Mutating a minibinder against a DinB-like protein

The target is a DinB-like domain-containing protein from Bacillales.

Target sequence: MSLHPMVLSAKKMIREAFEGPVIPVKETAFTNREASSGIFGVLENLSPEKASQDVNGTTAAAHIDHIRYYIWGTNELLKTNKLPEMNWEQSWRIDSVDEAQWNKIKAELHKEYDFLMGEVEKIKSIDVHTNEVLGSLAHSAYHLGAVKQMLKALEK

Starting binder sequence: GLEEQIEAVKENIKQTDRAFRKILDLIDEHRDEAKEELENSDDEDEIEKYEDLLEFIDILEDNSQDQKDDFRNENMKILKKLEKELEEEEES

This is the structural model for those sequences.
Amino acid sequence: MSLHPMVLSAKKMIREAFEGPVIPVKETAFTNREASSGIFGVLENLSPEKASQDVNGTTAAAHIDHIRYYIWGTNELLKTNKLPEMNWEQSWRIDSVDEAQWNKIKAELHKEYDFLMGEVEKIKSIDVHTNEVLGSLAHSAYHLGAVKQMLKALEK
Amino acid sequence: GLEEQIEAVKENIKQTDRAFRKILDLIDEHRDEAKEELENSDDEDEIEKYEDLLEFIDILEDNSQDQKDDFRNENMKILKKLEKELEEEEES
């Protein structure tokens, strides 16, 4: 049974949101045309100090850890067929990070992303799992935009 | 400077609007498939499954639309503030 076309489209959009465009194209959904404009590209040059700077009551680090948390929840559903108890208020507990904490958050986000992309390839028909994958896509797109805005505000 | 920040905010709004249009299109495809499966279902348990899925898809769509609207509203506020600051800077 082949991969469902809608799931394939969702996978491509998730990949762009995280890794940026693989080959420069005329139009992208979430990113500039440069390969470094996805979530991982934004993180590559973002120091823990800049990630911890307050912009209107929050930080880039908070948004990135929140993305990790959402994808973790989706992955738990994919692994166990049961959505874990989510504490969305606790998902915003990070505000400032040192270098060790920042590297851990980035590594965990990479891990959750890799797991998600592997599990999406296993979806053969639509159900509640497809629904949460699309939720992860929308959530990641929102927070990528928010982080880009925060970083531009810090450039002065 | 301010002009570069304004253009960056405008571009971010456009990119996010495009992204959510495509996401909402995918959600519509998901809904269409679920409706087709419901129409082809003879079994009571299967019918209930797809009716429940359609409710979850409605929630997904509402949440995704809320995220799009929230992002746009916040960035329009930022854009208006930056444009006012630029106007004041040019007048001084």

All structures and outcomes here are computed predictions, with no measured affinities behind them.

What does R18E+L53M+F56Q do to the starting binder? Predicted affinity decreases, so the start remains the reference, the best design so far. Reversing the charge at binder position 18 removes a salt bridge to the target's E27. M53 keeps leucine's contacts with target I126 and D127, but Q56 gives up the aromatic packing on target V128. Either loss could matter.

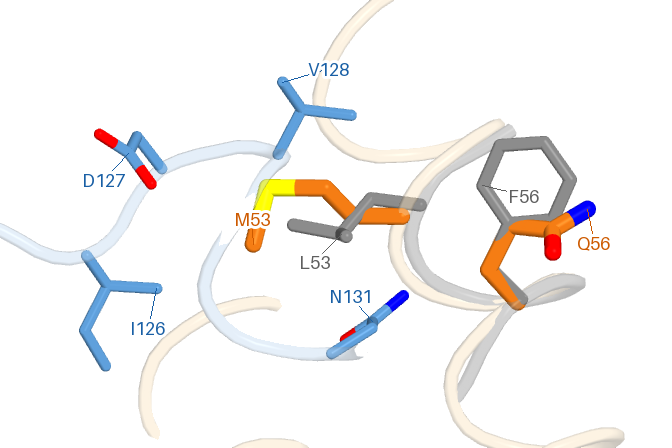
L53M and F56Q near target I126, D127, V128 and N131, with old side chains gray, new ones orange and target residues blue. In every panel, a dashed line is a polar contact in that particular model; only those that persist from model to model count as bonds in the text.

How does F20Y+H30Y+Q67E fare? It underperforms badly in silico. Binder Y20 hydrogen-bonds to the backbone of target A138 but loses phenylalanine's packing, and E67 slips off target Y142. Y30 gains hydrogen bonds to target D127 and N131, though these may not repay the lost packing.

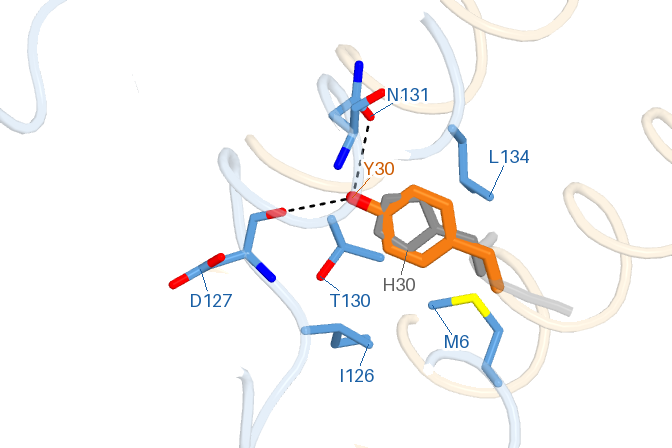
H30Y among target M6, I126, D127, T130, N131 and L134.

What about L60Q+S64R, both in the binder's second helix? The pair is predicted to be very harmful. Q60 still meets target N131 but leaves L134, a hydrophobic partner better suited to leucine, while R64 rests on target G135. The binder's R18 also loses its salt bridge.

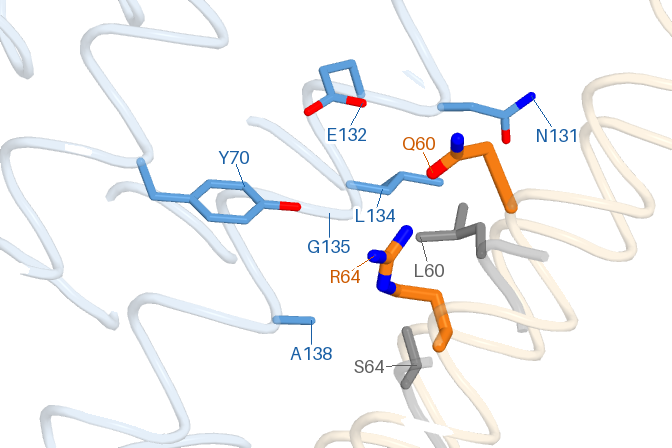
L60Q and S64R near target N131, L134, G135 and A138.

What happens with V9A+I57V? Predicted affinity falls sharply, and the model cannot place the binder reliably. Binder V9 and I57 only graze target Q149 and N131, so contacts do not explain this. Smaller side chains might weaken the binder's own core.

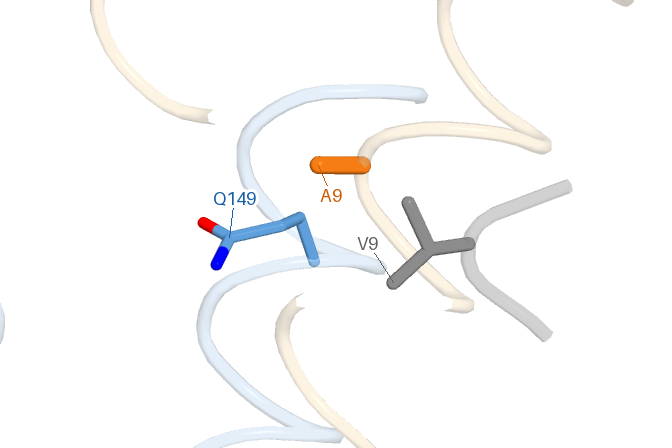
V9A with target Q149.

How does F20Y+L60F+D70P compare? It too underperforms severely in silico, without a trustworthy binding position. In the reference, F20 lies against target A138, A141 and Y142, and L60 against target N131 and L134. Extra bulk may crowd either site, and proline probably disrupts the binder's second helix.

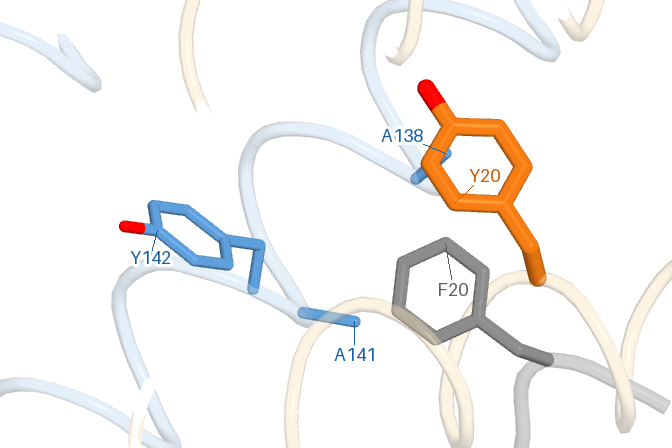
F20Y with target A138, A141 and Y142.

What comes of E4D+R18K+S64R? Predicted affinity increases, and this variant becomes the reference. The binder shifts on the target: D4 now meets target K156, a favorable charge pairing, and K18 trades the old salt bridge for a hydrogen bond to the backbone of target T28. Where serine only brushed target A138, R64 hydrogen-bonds to target N131 and lies against L134. Since S64R also appeared in a losing variant, its value may depend on its companions.

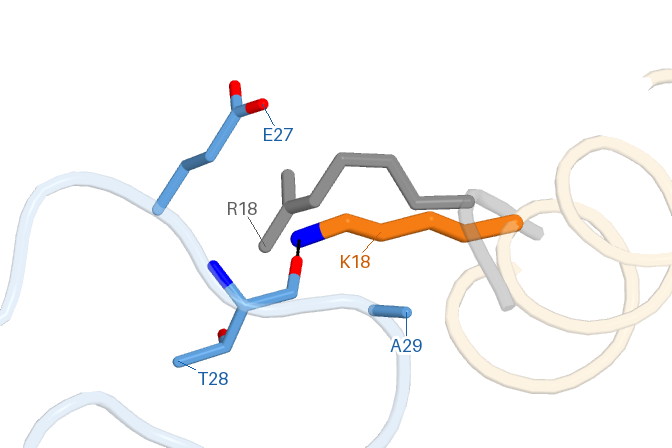
R18K near target E27, T28 and A29.

What is the effect of K22L+L26I, in the binder's first helix? It is predicted to be strongly harmful. L22 adds contact with target M13, but I26 loses that same residue while keeping target M6 and S9. Isoleucine branches close to the backbone and may fit this spot less well than leucine.

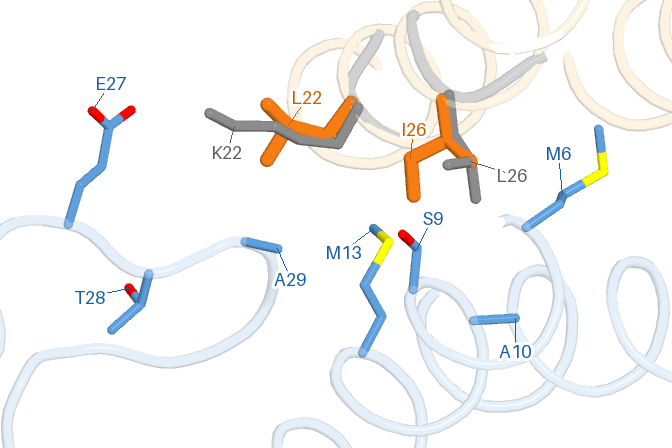
L26I and K22L near target M6, S9, M13 and A29.

Where does L26F+I27K+L60M lead? Predicted affinity drops steeply. Binder F26 keeps leucine's partners, and M60 extends to target I126 and T130. K27, however, abandons target L134, and a charge in place of that hydrophobic contact is a plausible cause.

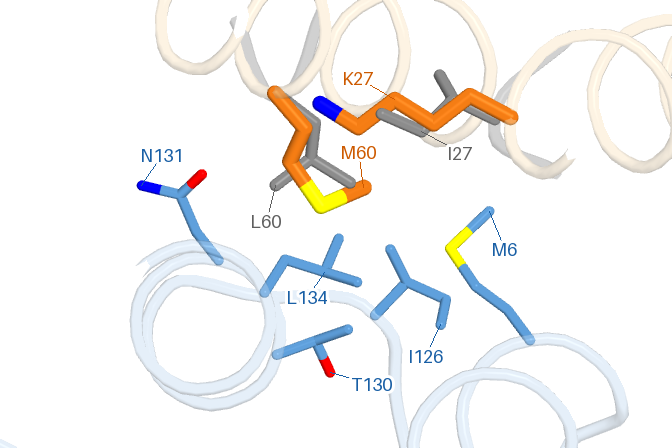
L60M and I27K near target M6, I126, T130, N131 and L134.

How does K22A+N63D perform? It outperforms the reference in silico and replaces it. A22 gives up lysine's packing on target A29, while D63 keeps asparagine's hydrogen bond to target N131. Elsewhere, binder I23 regains contact with target F30, and binder Q15 bonds to the backbone of target A29. The smaller residue may let the first helix settle closer, though the mutations are not tested separately.

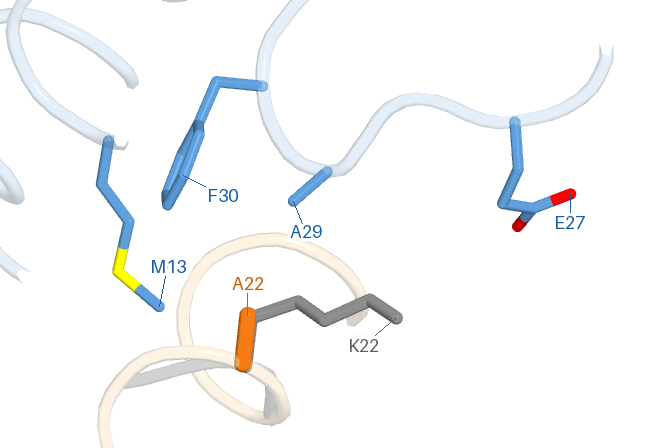
K22A near target M13, E27, A29 and F30.

What follows from L26A+F71L? The combination is predicted to be harmful. Binder A26 is too short to cover target M6, S9 and M13, and L71 keeps target Y142 but loses H139. Both mutations remove hydrophobic surface, which probably outweighs new hydrogen bonds from the binder's H30.

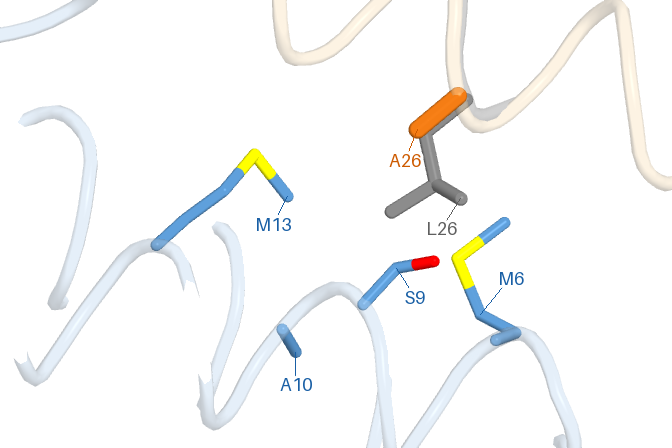
L26A facing target M6, S9, A10 and M13.

And A8G+N12H+F56A? This set is predicted to be helpful and is carried forward as the reference. Asparagine at binder position 12 packed only on target G145, whereas histidine's ring covers target Y142, G145 and A146 and hydrogen-bonds to the backbone there. G8 largely withdraws from target Q149 and K152, and A56 retains only target I126. H12 is the likeliest contributor, although no variant isolates it.

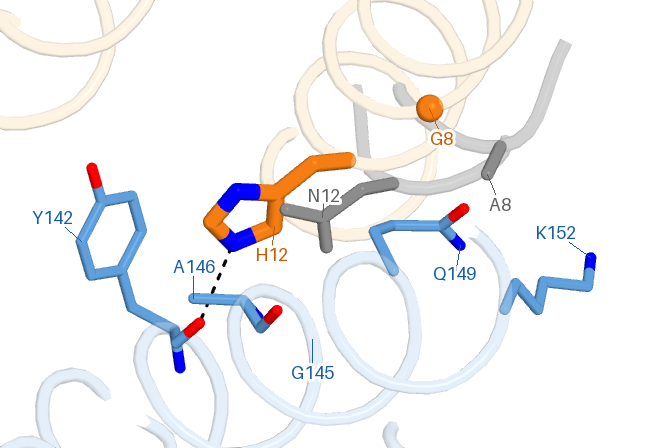
N12H and A8G near target Y142, G145, A146, Q149 and K152.

What does H12Q+H30Y+Q67E change? Predicted affinity decreases. Binder Q12 keeps histidine's packing partners but swaps its backbone hydrogen bonds for one to the side chain of target Y142. E67 loses glutamine's bond to the backbone of target G135, consistent with a carboxylate being unable to donate one. Y30 adds contact with target I126.

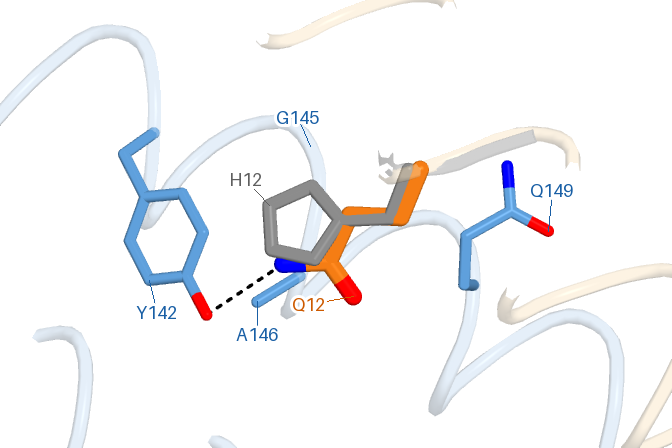
H12Q beside target Y142, G145, A146 and Q149.

How do the tyrosines of Q5Y+H30Y+I57Y fare? They are predicted to be harmless but no improvement, so the reference stays. Y5 gains packing on target V55 and N56, Y57 gains it on target M6 and I126, and Y30 keeps histidine's partners, target P5 and M6. Binder L60 loses target M6, perhaps offsetting the gains. Tyrosine at position 30 can evidently be tolerated.

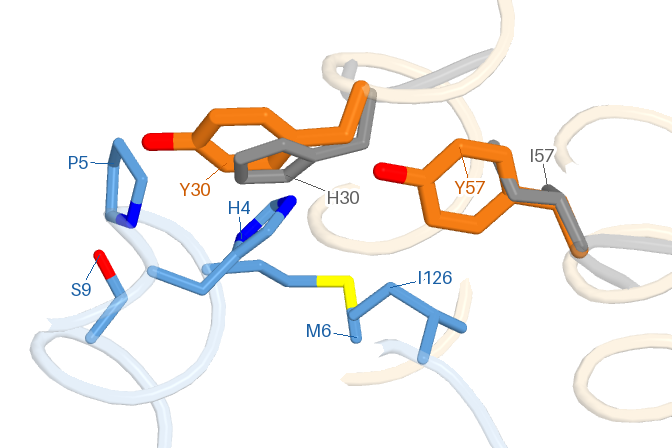
H30Y and I57Y near target H4, P5, M6, S9 and I126.

What results from I23A+H30Y? The variant underperforms by a wide margin in silico. Binder I23 sat against target F30, L137 and A138, and alanine holds none of them, while Y30 moves from target P5 toward H4 and I126. Because H30Y was tolerated in the previous variant, the emptied hydrophobic site is the more likely cause.

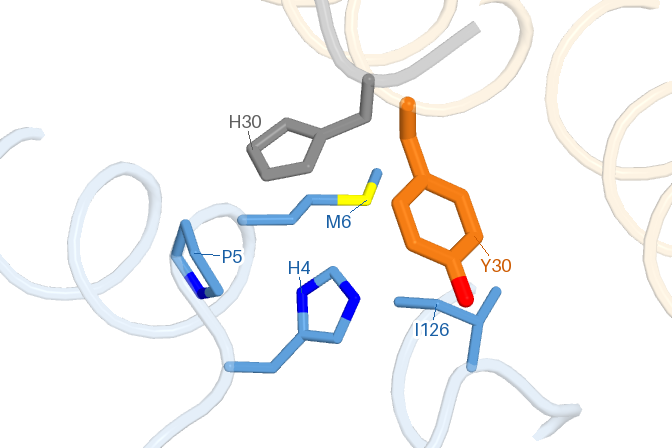
H30Y near target H4, P5, M6 and I126.

What is the outcome of E7Y+D63F+R64Q? Predicted affinity decreases greatly. The binder shifts, and its hydrogen bonds from positions 63 and 64 to target N131 vanish. F63 has no polar group to offer, and the shorter Q64 only grazes target A138. Position 7 makes no lasting target contact either way, which points to the lost polar anchor.

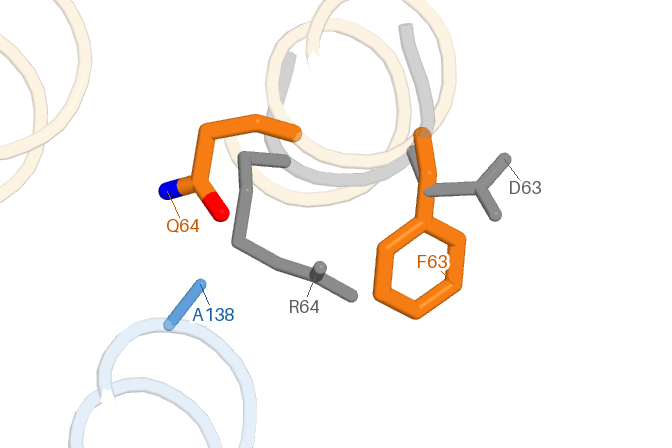
R64Q and D63F near target A138, with the old binder laid onto the new pose.

How does F20Y+A22M+L60Y do? It underperforms the reference in silico. Binder Y20 stays on target A138, M22 reaches target A29, and Y60 adds target L134 and a hydrogen bond to the backbone of I126. Yet binder L26 loses target M6, and binder E74 loses its bond to target Y142, so the larger side chains may displace useful contacts.

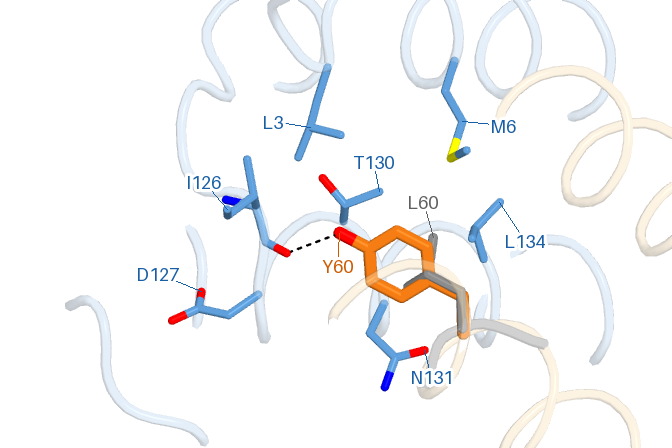
L60Y among target M6, I126, T130, N131 and L134.

The best design overall carries E4D+A8G+N12H+R18K+K22A+F56A+N63D+S64R. It far outperforms the start in silico, with a confidently modelled interface.

Final binder sequence: GLEDQIEGVKEHIKQTDKAFRAILDLIDEHRDEAKEELENSDDEDEIEKYEDLLEAIDILEDDRQDQKDDFRNENMKILKKLEKELEEEEES

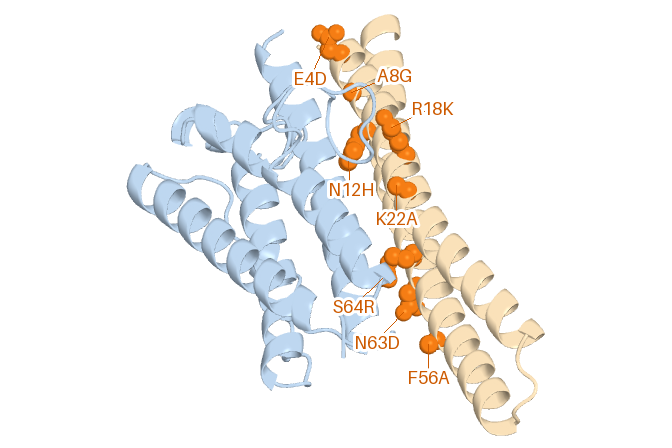
The whole final complex, with the target pale blue, the binder pale orange and side chains that differ from the start as orange spheres.

What does this target want from a binder? The predictions favor a hydrophobic face: binder F20 on target A138, I23 on target F30, L137 and A138, L26 on target M6, S9 and M13, I27 on target L134, and L60 on target M6, I126, T130 and N131. Every variant altering one of these positions loses predicted affinity, though always alongside other mutations.

Around that face, the predictions favor well-placed hydrogen bonds: binder H12 to the backbone of target Y142 and A146, D63 and R64 to target N131, Q67 to the backbone of target G135, and K18 to that of target T28. Binder F71, E74 and N75 surround target Y142. Small residues are accepted at binder positions 8, 22 and 56, and tyrosine is tolerated at 30. The predictions argue against shrinking, enlarging or charging the hydrophobic face, removing the partners of target N131, putting glutamate at binder position 67, trimming binder V9 and I57 together, or placing proline within a helix.